Student: The target is a DUF4406 domain-containing protein: MKRIYLAGPMTGLPDFNYPAFHAEAARLRQLGYHVENPAENPAPACGTWAGYMRLALVQLVTCDSIALLPGWIHSKGARLEFTVAKNLGMRAIDASQITEPARAAA

The starting binder is a nanobody: ELQLVESGGGLVQAGGSLTVSCAASGFTMSDDLMHWSRQAPGKERELVATIDSEGLIYYADTVKGRFTISRDNAKNTLYLQMNSLKPEDTAMYYCARTDDDDGNKEYWGQGTQVTVSG

The predicted pose of the binder on its target:
Amino acid sequence: MKRIYLAGPMTGLPDFNYPAFHAEAARLRQLGYHVENPAENPAPACGTWAGYMRLALVQLVTCDSIALLPGWIHSKGARLEFTVAKNLGMRAIDASQITEPARAAA
Amino acid sequence: ELQLVESGGGLVQAGGSLTVSCAASGFTMSDDLMHWSRQAPGKERELVATIDSEGLIYYADTVKGRFTISRDNAKNTLYLQMNSLKPEDTAMYYCARTDDDDGNKEYWGQGTQVTVSG
Repeated sequence: MKRIYLAGPMTGLPDFNYPAFHAEAARLRQLGYHVENPAENPAPACGTWAGYMRLALVQLVTCDSIALLPGWIHSKGARLEFTVAKNLGMRAIDASQITEPARAAA
Repeated sequence: ELQLVESGGGLVQAGGSLTVSCAASGFTMSDDLMHWSRQAPGKERELVATIDSEGLIYYADTVKGRFTISRDNAKNTLYLQMNSLKPEDTAMYYCARTDDDDGNKEYWGQGTQVTVSG
């Protein structure tokens, strides 16, 4: 596990839940992981959910793992990302369970 | 009229096994995202396992390898087979149906209590 995509709920939460995404990204980066955090993405020109999802999916497919924030099951976007990740053979893990420092692949 | 009714909870020794069930009425379970969640005393409710309309399954890391989610479409019933139970698995176990929106609308059962001693 080297390159992690963060997935979780945004829509309908205070500040789009960005503080939770940024906090977890910072924590995982301090553990030595490369983290793709969709909360850092610029707004797409179209401003639509599909536009955000296109940016997110480009990030996702560069990762070997998807880390799931609490409440992801209630998010249409996170569920789509999970489905893509699983069909691509990516590791899926609860973000909170990633507590060990990153290690070089053997 | 949507209903989810959990059953099969009880007291079990650590290392033991238990299966809980969720009978659904008012919708076709195989068309929806179904999940088990649990809430221990003094803790927030946590996701345990999911199964979607295509049969794609997710397990929380704390139960992976020990729990198995399944459904019986003929009986419209969701199952959670729990093996190698630990005291930390003690909780109220809820069956739920999640809608397709990023909204908050979910249908929940009343729960069934699982207590793991030892």

How does it sit, numbering each chain sequentially rather than by an antibody scheme?

Tutor: All structures and binding outcomes here are computed predictions, not measurements. The binder's L33, L47 and T50 gather around target I73, with L47 also touching W72. In CDR2, L56 lies against target F82, T83 and K86, while Y58 meets target L68, W72, F82 and A92 and hydrogen-bonds to D94. Binder D61, K64 and E106 hydrogen-bond to target D94, A92 and H74, respectively.

Student: If we swap Y to L at position 58, does the binder hold on any differently?

Tutor: Yes, it is predicted to lose hold. The variant has no reliable placement, but leucine lacks tyrosine's ring and hydroxyl, so it probably sacrifices packing and the bond to target D94.

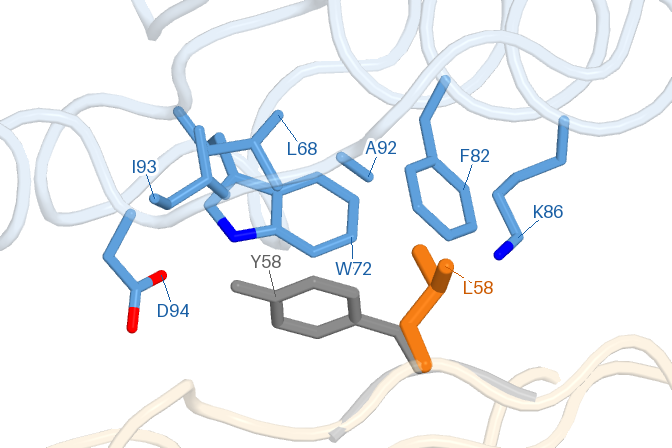
Y to L at position 58, overlaid on the earlier pose, with the old side chain gray, the new orange, and target residues including W72 and D94 blue. Dashes in these pictures mark polar contacts in a single prediction; only those that persist from model to model count as bonds in the text.

Student: Would you expect Y to D at position 58, with D to E at position 102, to loosen the hold?

Tutor: Yes, the predicted hold loosens greatly, and the placement is uncertain. Binder D102 has no steady contact to lose, so I suspect the charge placed beside target D94, though this design cannot separate the replacements.

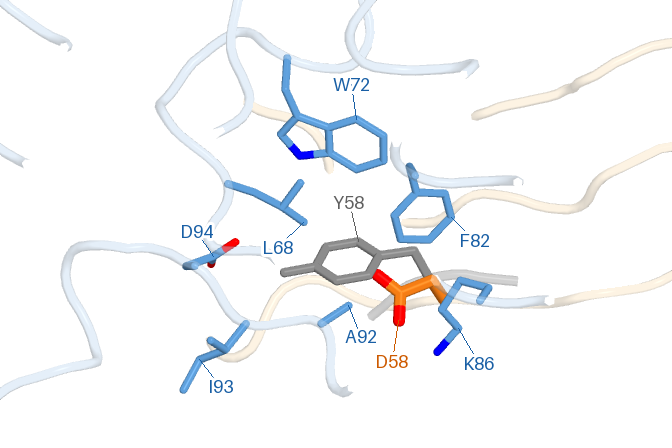
Y to D at position 58, with target W72, F82 and D94.

Student: Were the binder to carry D to I at positions 100 and 101, how would it fare?

Tutor: Likely worse than the start. The aspartates graze target R79 and K76, respectively. Removing them may cost charge attraction, but there is no dependable pose to check.

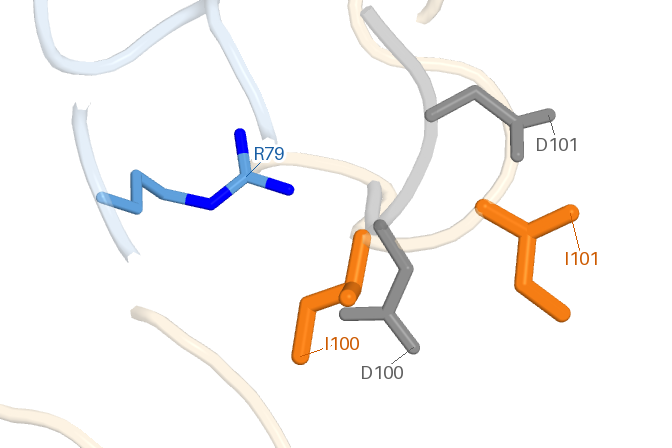
D to I at positions 100 and 101, overlaid on the earlier pose beside target R79.

Student: Does T to R at position 98 change the hold?

Tutor: Yes, the modelled hold weakens. Threonine brushes target I73, H74 and R79. A long, positive arginine might crowd that spot or repel R79, although its placement is unresolved.

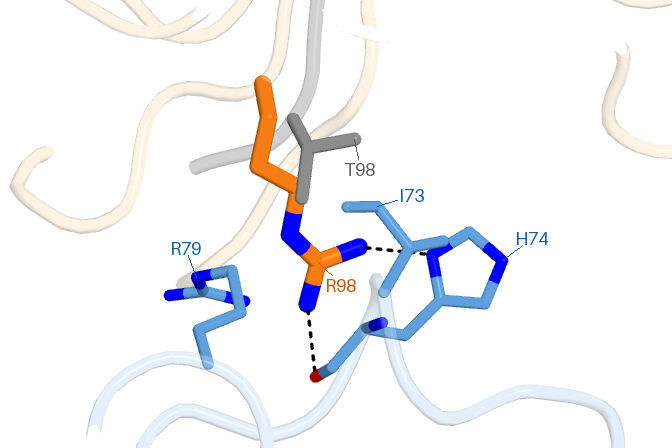
T to R at position 98, with target I73, H74 and R79.

Student: Would M in place of Y at position 58 loosen it?

Tutor: Yes, sharply in the prediction, and no clear pose emerges. Methionine is hydrophobic, but presumably cannot replace a flat ring against target W72 and F82, or the bond to D94.

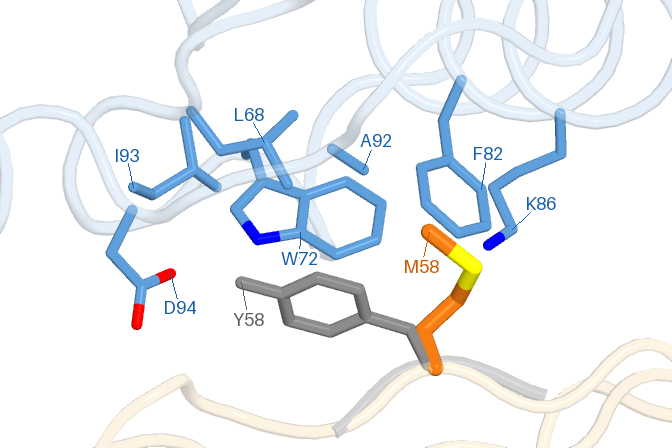
Y to M at position 58, overlaid on the earlier pose beside target W72, F82 and D94.

Student: How would T to I at position 98 fare?

Tutor: Likely far better, making it the best design so far. Where threonine only skims the target, isoleucine rests against its I73. Trading a hydroxyl for more hydrocarbon plausibly suits that nonpolar neighbor. This replacement carries forward.

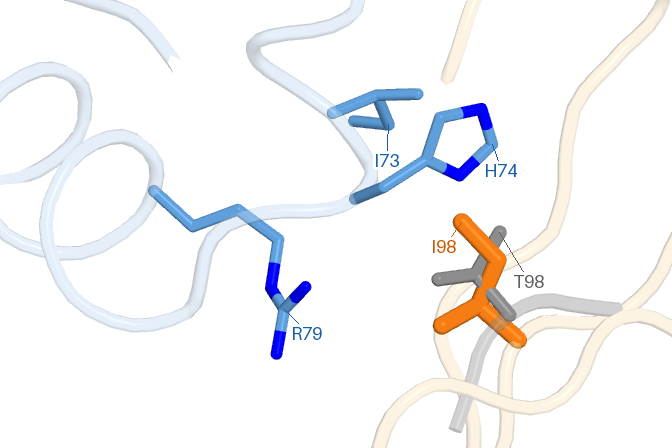
T to I at position 98, with target I73, H74 and R79.

Student: If we add E to F at position 54, does the hold differ?

Tutor: Yes, it is predicted to be much weaker. Glutamate has no steady partner. Phenylalanine reaches target T83, but binder L56 loses target F82, perhaps a poor exchange.

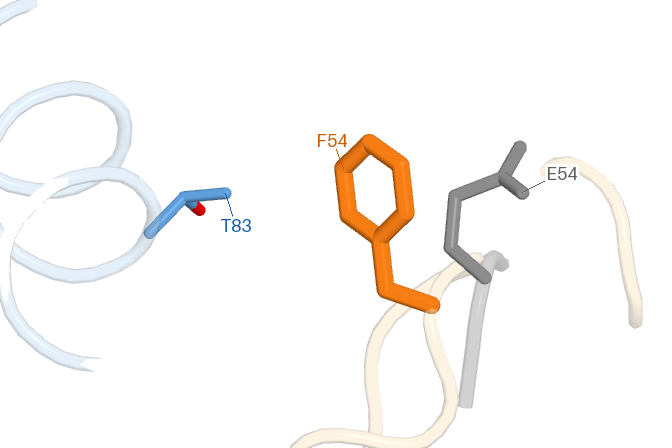
E to F at position 54, with target T83.

Student: Would you expect I to L at position 98 to loosen it?

Tutor: No, the predicted hold tightens, and leucine is kept. The side chain's contact shifts from target I73 to R79, while binder H35 picks up I73. Leucine branches farther from the backbone, which may let it lie along arginine's hydrocarbon stem.

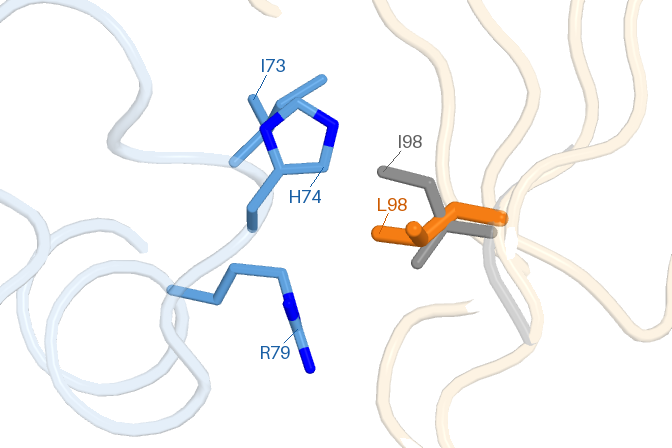
I to L at position 98, with target I73, H74 and R79.

Student: Were that design to carry L to N at position 56, how would it fare?

Tutor: Likely worse. Leucine's packing against target F82, T83 and K86 gives way to glancing contacts with those residues and N87. Polar asparagine seems to cover this patch less well here.

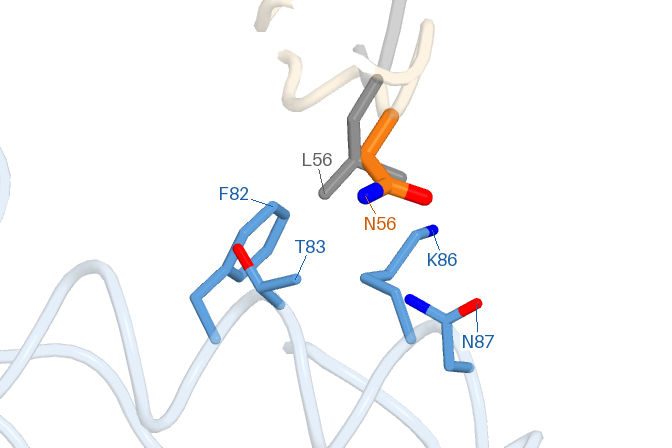
L to N at position 56, with target F82, T83, K86 and N87.

Student: With binder L98 present, does E to F at position 54 alter the hold?

Tutor: Yes, the computed hold weakens. Neither side chain consistently touches the target, so contacts don't explain the loss.

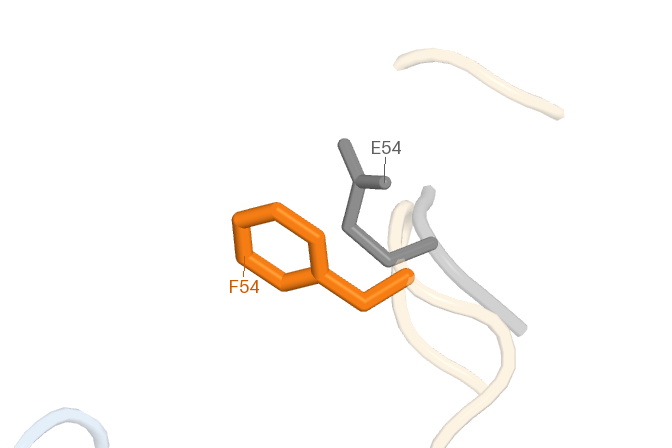
E to F at position 54, with no target residue near enough to draw.

Student: Would Y to K at position 58 loosen it?

Tutor: Yes, a large loss is predicted, with no trustworthy pose. Lysine could in principle pair with target D94, but charge apparently cannot substitute for tyrosine's fit against L68, W72 and F82.

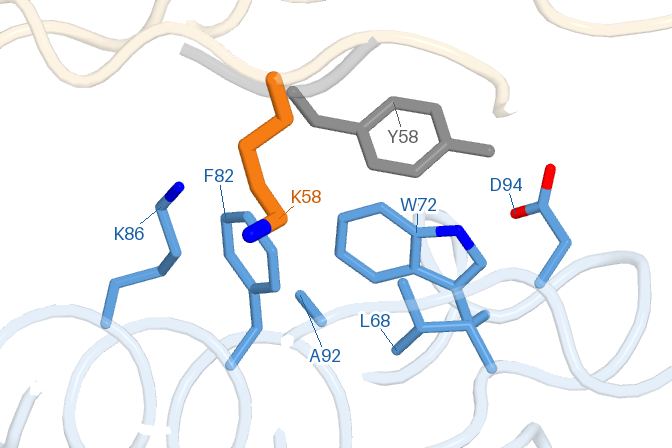
Y to K at position 58, overlaid on the earlier pose beside target W72, F82 and D94.

Student: How would L to F at position 33 compare with the best design so far?

Tutor: Likely far worse. Leucine just grazes target R79, whereas phenylalanine presses against W72, I73, R79 and F82. However, binder D61 loses target I93, and binder K64 loses its bond to target A92. The ring may shift the binder at a cost elsewhere.

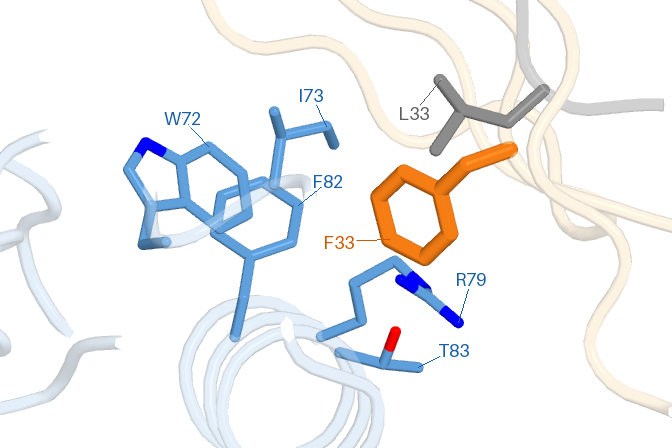
L to F at position 33, with target W72, I73, R79 and F82.

Student: If we swap N to D at position 104, is the hold any different?

Tutor: Not really; it is predicted to be about the same, so asparagine stays. Hydrogen bonds to target R79 and the H74 backbone give way to a salt bridge with R79, apparently an even trade.

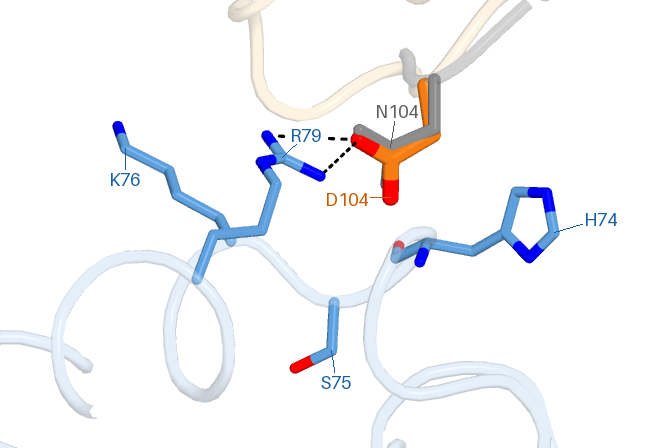
N to D at position 104, with target H74 and R79.

Student: Would you expect Y to I at position 58 to loosen it?

Tutor: Yes, the expected hold is far weaker. The pose is uncertain, but isoleucine probably cannot span target L68, W72 and F82, and it has no hydroxyl for D94.

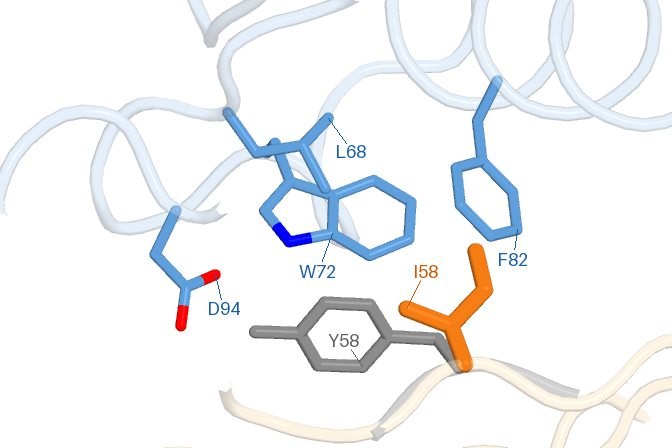
Y to I at position 58, overlaid on the earlier pose beside target L68, W72, F82 and D94.

Student: How would Y to N at position 58 fare?

Tutor: Likely far worse. Asparagine keeps target W72 and F82 but loses L68 and the bond to D94, suggesting that a polar group needs tyrosine's reach.

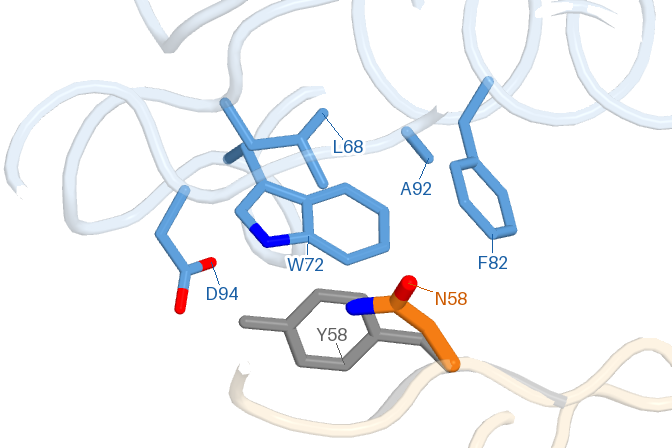
Y to N at position 58, with target L68, W72, F82 and D94.

Student: Does combining L to F at position 33 with E to F at position 54 change the hold?

Tutor: Yes, the predicted hold drops steeply. Binder F33 again meets the patch around target W72, and binder F54 and D52 gain target T83. Yet binder L56 loses target F82, and binder D61 loses target I93 and a bond to D94. Those losses may outweigh the gains.

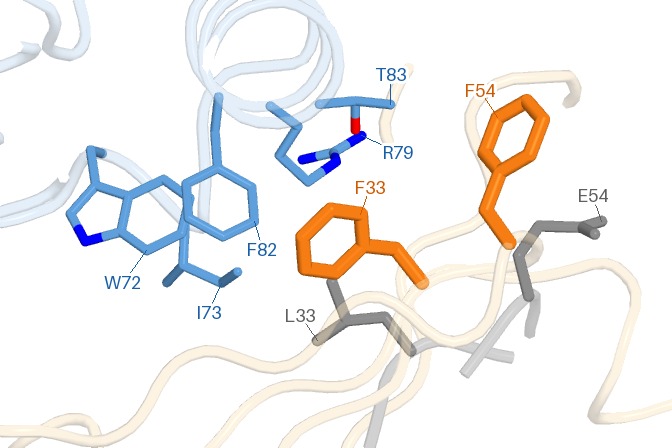
L to F at position 33 and E to F at position 54, with target W72, F82 and T83.

Student: Would T to M at position 50, with L to F at position 56, loosen it?

Tutor: Yes, greatly, by the prediction. Position 50 trades a faint touch on target I73 for faint ones on W72 and F82, while position 56 exchanges target F82 for N87. Binder K64 also loses its bond to target A92. Added bulk may be responsible, but neither replacement can be singled out.

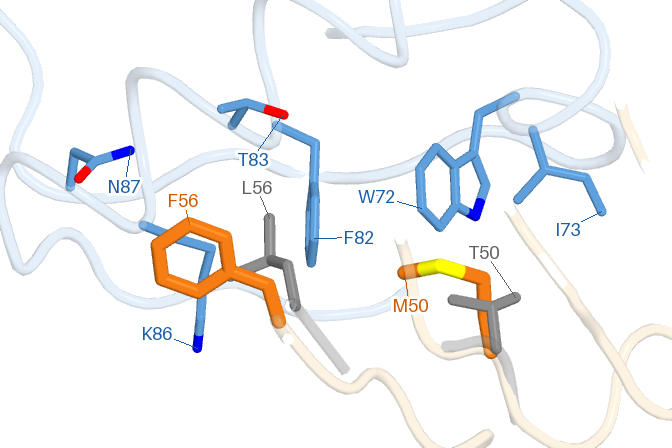
T to M at position 50 and L to F at position 56, with target W72, F82 and N87.

Student: Were the binder to carry L to F at position 33 and L to N at position 56, how would it fare?

Tutor: Likely better, so both are kept, although each alone is predicted to hurt. Binder F33 covers target W72, I73, R79 and F82, while binder N56 keeps target K86 and now hydrogen-bonds to N87. Binder D52 bonds to target T83, though binder D61 loses contacts. Perhaps the ring takes over at F82 and shifts the binder enough for asparagine to find its partner.

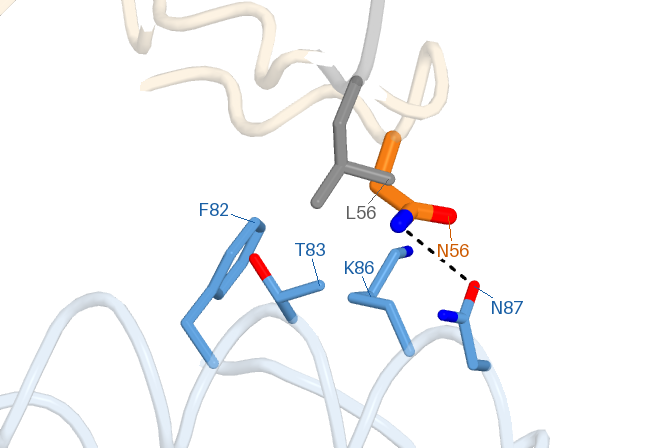
L to N at position 56, with target F82, T83, K86 and N87.

Student: Which design is best overall?

Tutor: The one carrying F33, N56 and L98, predicted to bind far better than the start: ELQLVESGGGLVQAGGSLTVSCAASGFTMSDDFMHWSRQAPGKERELVATIDSEGNIYYADTVKGRFTISRDNAKNTLYLQMNSLKPEDTAMYYCARLDDDDGNKEYWGQGTQVTVSG

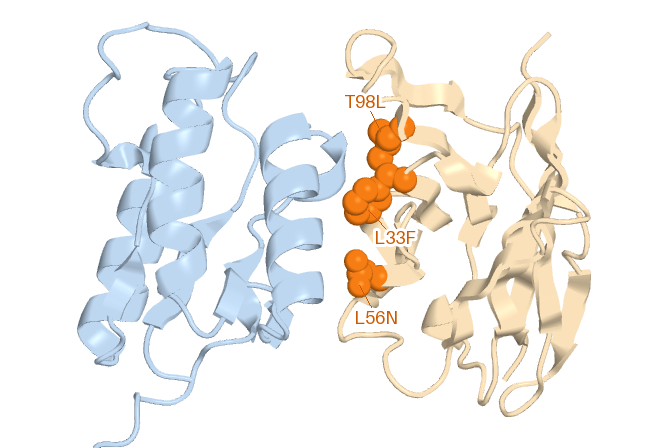
The final complex, with the target pale blue, the binder pale orange and changed side chains as orange spheres.

Student: What does this target want from a binder?

Tutor: The predictions favor tyrosine at binder position 58, bridging target L68, W72, F82 and D94, though no other aromatic is tested there. They favor a nonpolar side chain at 98, leucine over isoleucine, joining binder H35, L47 and T50 around target I73. Phenylalanine at 33 and asparagine at 56 are favored as a pair; otherwise, leucines do better. Polar and acidic binder residues D100, N104 and E106 complement the target's H74, K76 and R79.

They argue against aliphatic, charged or short polar side chains at 58, arginine at 98, phenylalanine at 54, paired isoleucines at 100 and 101, and methionine at 50 combined with phenylalanine at 56.